Changes to a minibinder against a DNA-binding transcriptional regulator from the Terrabacteria group

Target sequence: MLKRRQPVATPRPKSGAPAQTWVTPATTDLFQTIAGLKSPDEAERFFRDLCTIPELHTLAHRWEVAKLLDQGVHYADIAQRTGASTATITRINSWRRFGTGGYRLLLDRRKARSR

Starting binder sequence: SSEGEMPEDAARAMARAILYLTENPDLHARLFDEYRERVKGDPDAAEFLRQFILNTAEAETEDALVEVLQRLYRANPRFMRRLRRYMRRFMAEQ

Predicted complex (target, then binder):
């Protein structure tokens, strides 16, 4: 089963050059489709068809590490609890802090629901 | 070296520093938090820093990092030289 990973966009060139972007009409359509999912059941069915089992586990693992980072769990404890390498934790934390705000958005929603 | 490339030894030294920082998340966070504050008044430098962090986070080997660093340098040599100078000073203080 084939799943593509989009590379992180390269630094934007100075003015006058088009920015490289990982966003395409295909990725936009995928994001619109995901945004229309109505339940955990629909999400499970779609992502199971879309992804291999190892890909799903990788995504779930990244989300677990991101949640622990947001809770302030120390890196050594995250590594012990999740099996993630320190390098993996650093990379996820870079995206949590400097990425597109996607982790931040959903982590904030999670905290709001648990109150 | 030329405007198009960092000297190879400088790029490799920087790549090794990034690999070290990646294995040391508290140090990684401290360096980039401090530099973010330093450049917060310059939106272009702040965006360069963001791209630097994200692109180097995806490269897992010294060779892959050298390629990323050369690409970032070509995009903006001034911002790369500024960041490299800061990183060297920061690492020397640790």
């Amino acid at each position: 089963m084939l799943k593509r990973r989009q590379p992180v966009a390269t630094p934007r060139p100075k003015s006058g050059a088009p920015a490289q972007t990982w966003v395409t009409p295909a990725t936009t359509d995928l994001f619109q489709t995901i945004a229309g999912l109505k339940s955990p059941d629909e999400a499970e069915r779609f992502f199971r068809d879309l992804c291999t089992i190892p890909e799903l586990h990788t995504l779930a693992h990244r989300w677990e590490v991101a949640k622990l980072l947001d809770q302030g769990v120390h890196y050594a404890d995250i590594a012990q609890r999740t099996g993630a390498s320190t390098a993996t934790i650093t990379r996820i934390n870079s995206w949590r802090r400097f990425g597109t705000g996607g982790y931040r958005l959903l982590l904030d929603r999670r905290k709001a629901r648990s109150r | 070296s030329s405007e198009g490339e960092m000297p190879e030894d400088a790029a490799r030294a920087m790549a090794r520093a990034i690999l070290y920082l990646t294995e040391n998340p508290d140090l990684h966070a401290r360096l980039f938090d401090e530099y973010r504050e330093r450049v917060k008044g310059d939106p272009d430098a702040a965006e360069f820093l963001r791209q630097f962090i994200l692109n180097t986070a995806e490269a897992e080997t010294e060779d892959a990092l050298v390629e990323v660093l050369q690409r970032l340098y070509r995009a903006n040599p001034r911002f790369m030289r500024r960041l490299r100078r800061y990183m060297r000073r920061f690492m020397a203080e640790q």

However plausible, the structures and binding effects described here were computed, not measured.

Variant 1. The starting binder received L21N and A57W. L21 had no lasting target contact, while A57, on helix 3, lay against target R91 and formed a backbone hydrogen bond with it. Predicted affinity turned out far lower, and the starting design remained the running best. The variant could not be placed reliably on the target. Tryptophan may have been too bulky at 57, though a polar residue at 21 could also have unsettled the fold.

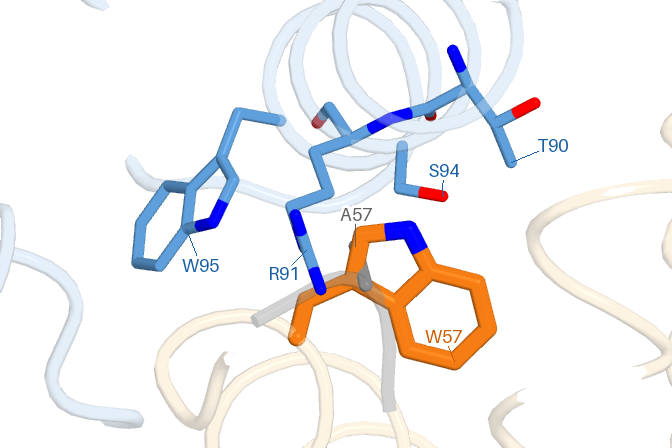
A57W near target T90, R91, S94 and W95, with the old side chain gray, the new one orange and target residues blue. Dashes in these pictures mark polar contacts in a single prediction; the description keeps to bonds found in a majority of the models.

Variant 2. Q51L and I53N changed helix 3, where Q51 touched target P11 and I53 rested on target S94 and F98. The binder bearing them was predicted to engage less tightly than the running best. Its position was too uncertain to assign contacts. Polar asparagine plausibly suited the target's aromatic F98 less well than isoleucine did.

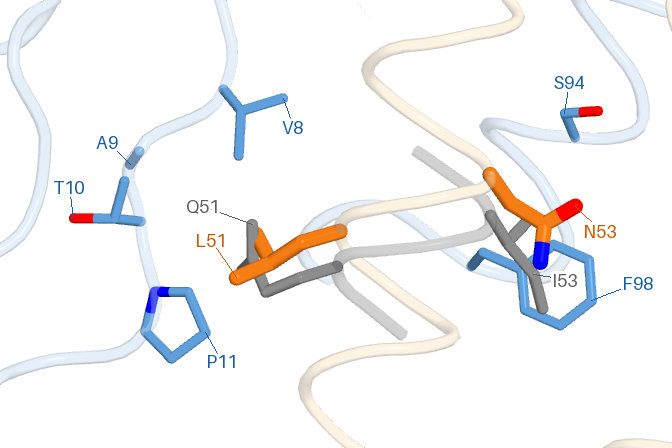
Q51L and I53N with target V8 through P11, S94 and F98.

Variant 3. T22F came with N76W. On helix 1, T22 contacted target A87, T90 and R91; the loop residue N76 had no regular partner. Introducing both improved predicted binding, making this the running best. F22 kept threonine's contacts, including a backbone hydrogen bond to target T90, and W76 reached target P13. The binder shifted, and its A59 gained a backbone hydrogen bond to target R91. Either ring may have helped by burying more surface.

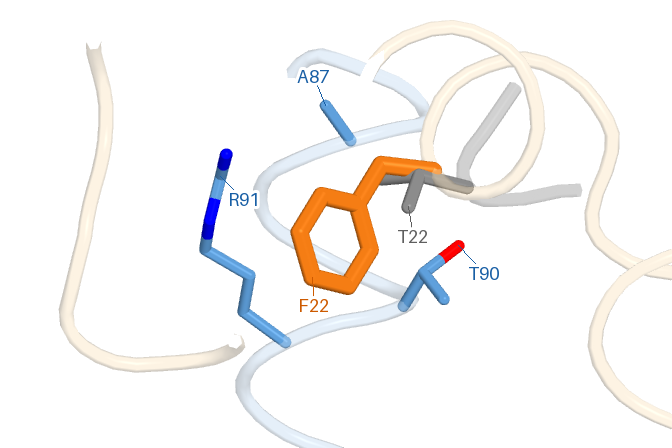
T22F beside target A87, T90 and R91.

Variant 4. F22A removed the ring lying over target A87, T90 and R91, while A75V changed a helix 4 residue without consistent target contact. The predicted call was greatly reduced binding. A22 kept the backbone hydrogen bond but nestled only against target A87, and V75 grazed target P11. As the binder moved, A57 and A59 lost their backbone bonds to target R91, although E60 gained a salt bridge to it. Alanine probably covered too little of this patch.

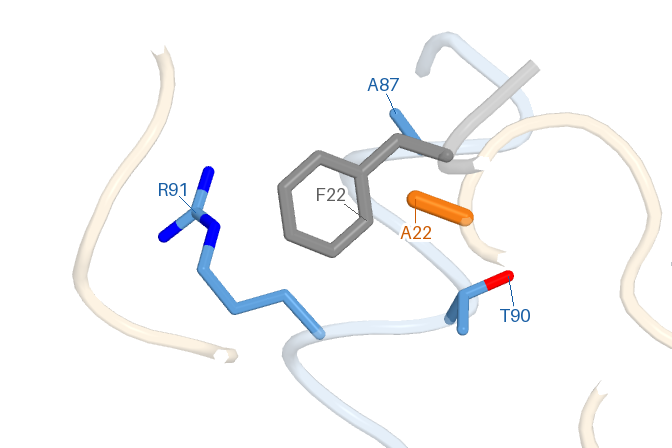
F22A beside target A87, T90 and R91.

Variant 5. F22W enlarged that same ring, and R36D replaced a helix 2 arginine that leaned on target F98 near the like-charged target R97. The variant's predicted affinity sank far below the running best. W22 kept phenylalanine's contacts, but D36 found no partner, not even target R97. The binder again traded both backbone bonds to target R91 for the E60 salt bridge. An oversized ring, the lost arginine contact, or both could have been responsible.

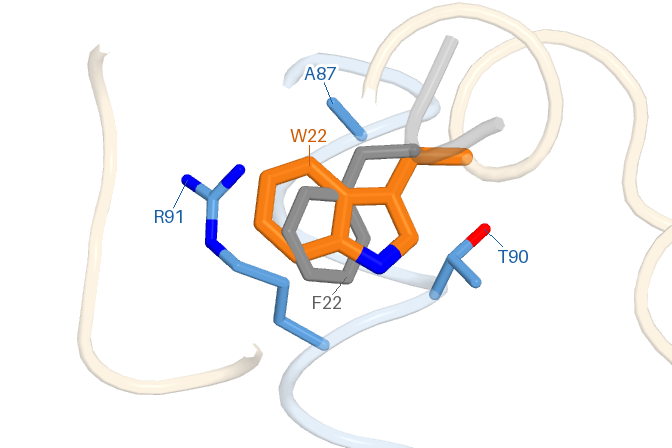
F22W beside target A87, T90 and R91.

Variant 6. D44W and E60W replaced two acidic residues: D44 had no stable target contact, and E60 lay against target R91. Predicted affinity turned out essentially unchanged, and neither change was kept. W44 spread along target P11 through K14, and W60 met target T88 and R91, while W76 left target P13. The gains may simply have balanced the losses.

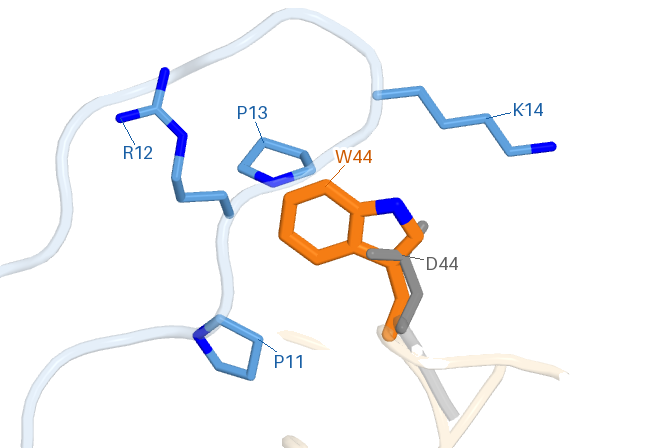
D44W with target P11, R12, P13 and K14.

Variant 7. P25L was paired with E47F. P25, on helix 2, sat against target Y75 and T86, whereas E47 had no persistent contact. This binder was expected to engage less tightly than the running best. L25 touched target Y75, I89, T90 and N93, F47 met target R12 and P13, and binder D26 reached target Y75. These broader contacts did not explain the decline; proline's rigidity may have mattered.

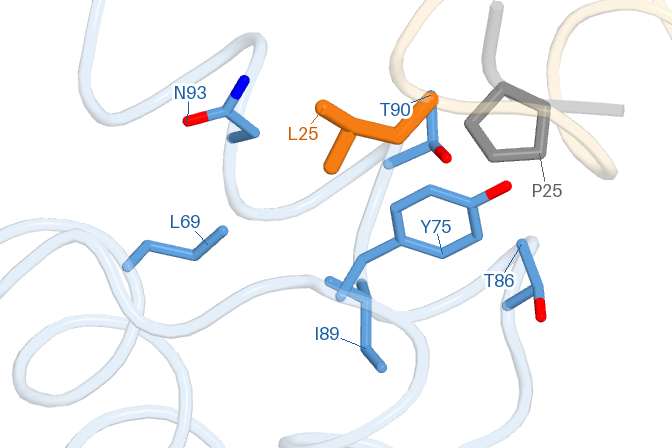
P25L among target L69, Y75, T86, I89, T90 and N93.

Variant 8. E23R reversed the charge of a helix 1 residue that brushed target T86 and A87, and D44E lengthened one with no firm contact. Introducing them brought a decline in predicted binding. R23 formed a backbone hydrogen bond with target T86, and E44 stayed unengaged. Added positive charge may have been unwelcome on this arginine-rich target.

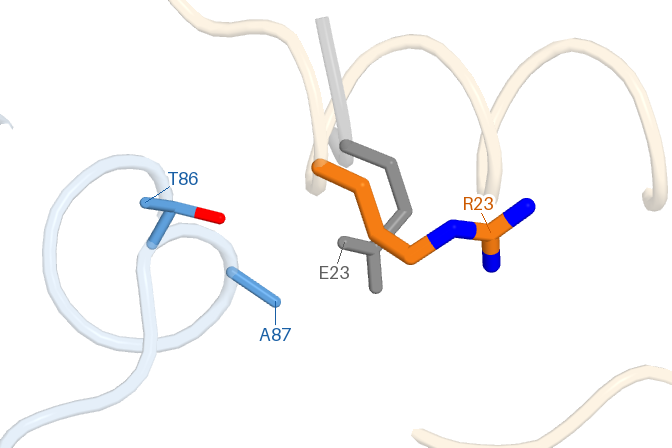
E23R near target T86 and A87.

Variant 9. A29E on helix 2 and L72V on helix 4 changed residues that lacked lasting target contacts. The predicted call was enhanced binding, and this became the running best. E29 just reached target R97, V72 had no consistent partner, and W76 lost target P13. Attraction between glutamate and arginine was a plausible benefit, though such sparse contacts left the cause open.

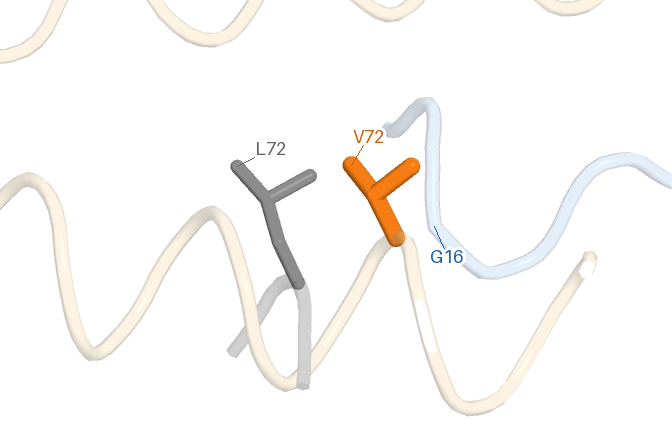
L72V with target G16.

Variant 10. N55L on helix 3 came with W76D; neither old residue was then holding the target. Predicted affinity rose above the running best, and both changes were carried forward. The binder shifted, with L55 against target P18 and D76 in a salt bridge with target K14. A nonpolar partner for proline and an acidic one for lysine both seemed suited to this target loop, but their contributions were not separated.

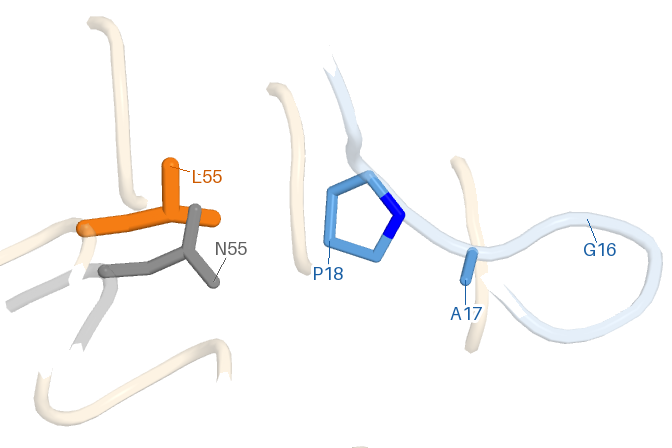
N55L near target G16, A17 and P18.

Variant 11. E23V replaced the glutamate skimming target T86 and A87, and H28S shortened a helix 2 residue resting on target T90. Computed affinity turned out lower. The binder moved, V23 kept only the same faint contacts, and S28 no longer held the target. Losing the histidine's contact or the negative charge at 23 could each have contributed.

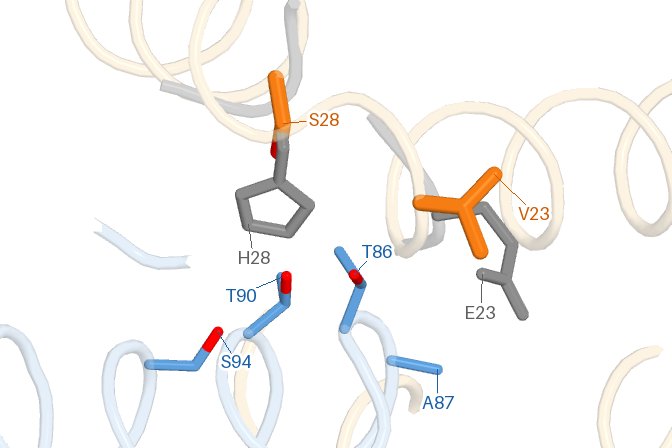
E23V and H28S with target T86, A87, T90 and S94.

Variant 12. D44E and D76N altered two partners of target K14: D44 by then lay against it, and D76 formed the salt bridge. The binder bearing them was predicted to engage about as tightly as the running best, which was retained. Neither new residue kept a target contact. The salt bridge thus appeared dispensable, hinting that L55 mattered more in variant 10.

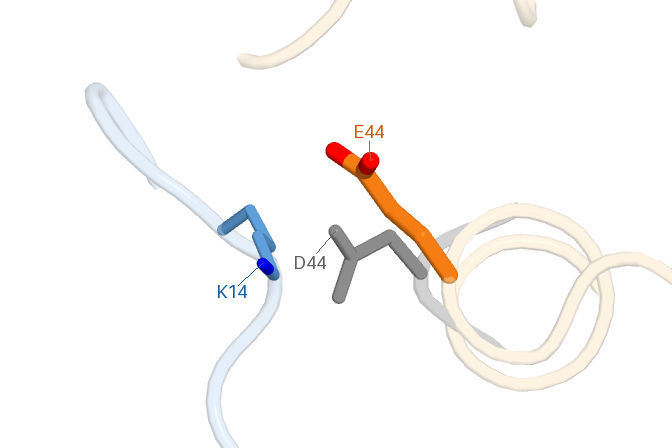
D44E with target K14.

Variant 13. L19K changed a helix 1 leucine that grazed target R91, and E29L replaced a glutamate that by then formed a salt bridge with target R97. Introducing them produced a steep decline in modelled binding. K19 had no lasting contact, and L29 only brushed target N93 and R97. Losing the charge pair was a likely cause, consistent with variant 9, although lysine near target R91 might also have been repelled.

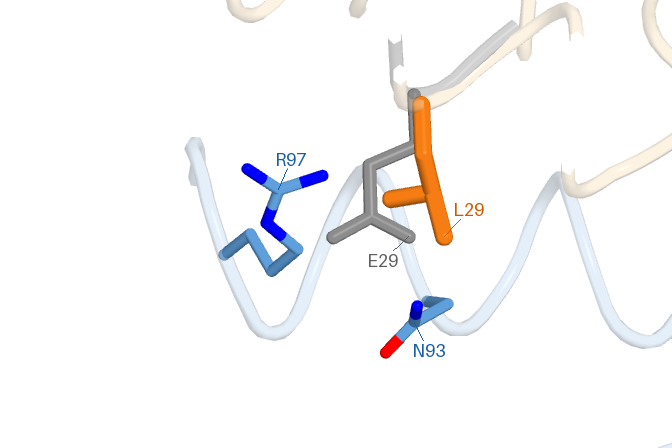
E29L near target N93 and R97.

Variant 14. D44A and F48M changed helix 3, where D44 touched target K14 and F48 covered target A17 and P18. The predicted call was no appreciable effect on binding, so the running best stood. Both new residues lost those contacts, suggesting that they had contributed little.

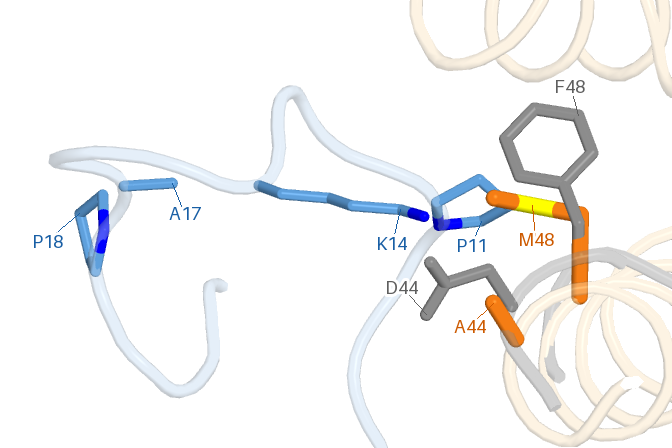
F48M and D44A with target P11, K14, A17 and P18.

Variant 15. A57D and A75I enlarged two alanines: A57 sat against target R91 with its backbone hydrogen bond, and A75 met target A17 and P18. Expected affinity sank far below the running best. D57 lay against target W95 and hydrogen-bonded to it, while I75 only skimmed target G16 through P18. The displaced binder gained hydrogen bonds through H28 and E29, but R50 lost its bonds to the backbone of target F98 and G99, and L54 left target F98. One or both sites probably lacked room for a larger side chain.

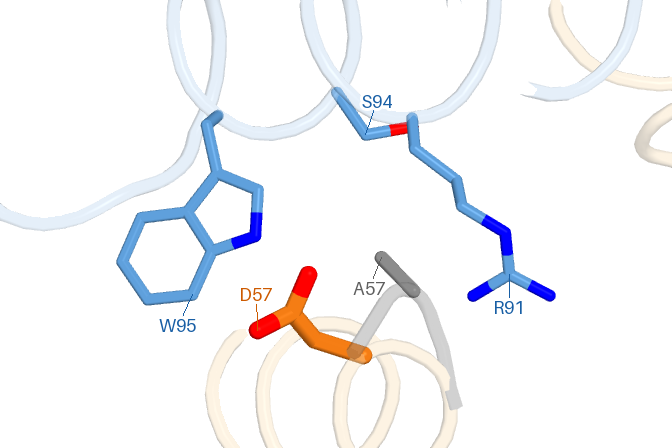
A57D beside target R91, S94 and W95.

Variant 16. E47D and T56Y changed helix 3 residues in glancing contact with target P11 and R91, respectively. Predicted affinity turned out far lower. Neither new residue held the target, and losing such light contacts did not explain so large a drop. Aspartate's weaker preference for helices, or tyrosine's bulk beside binder A57, may have been involved.

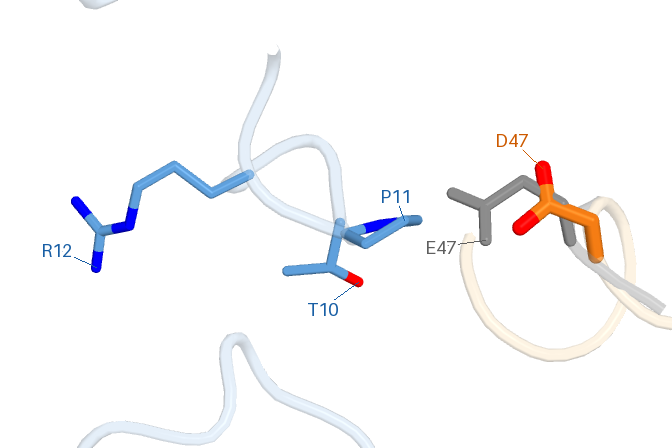
E47D near target T10, P11 and R12.

The overall best was variant 10, predicted to bind far better than the starting design, from which it differed by T22F, A29E, N55L, L72V and N76D.

Final binder sequence: SSEGEMPEDAARAMARAILYLFENPDLHERLFDEYRERVKGDPDAAEFLRQFILLTAEAETEDALVEVLQRVYRADPRFMRRLRRYMRRFMAEQ

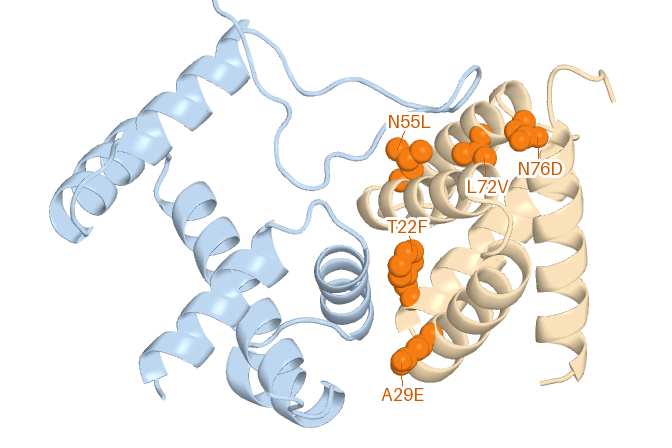
The final complex, with the target pale blue, the binder pale orange and side chains that differ from the start as orange spheres.

The predictions favored a binder seated along target A87 through G99, though changes always came in pairs, so individual preferences remained inferences. They favored phenylalanine at binder position 22 over target A87, T90 and R91, with proline at 25 and histidine at 28 nearby. Acidic residues suited 23 and 29, the latter joining binder D33 at target R97. A small alanine suited 57, where it and A59 made backbone hydrogen bonds to target R91. Binder R36, R50 and the nonpolar I53 and L54 surrounded target F98, and leucine at 55 extended the interface to target P18.

The contacts of binder positions 44, 48 and 76 looked expendable, and extra contacts alone did not ensure better predicted binding. The predictions argued against alanine or tryptophan at 22, bulk or charge at 57, larger residues at 75, a polar residue at 53, and giving up R36 or the negative charges at 23 and 29.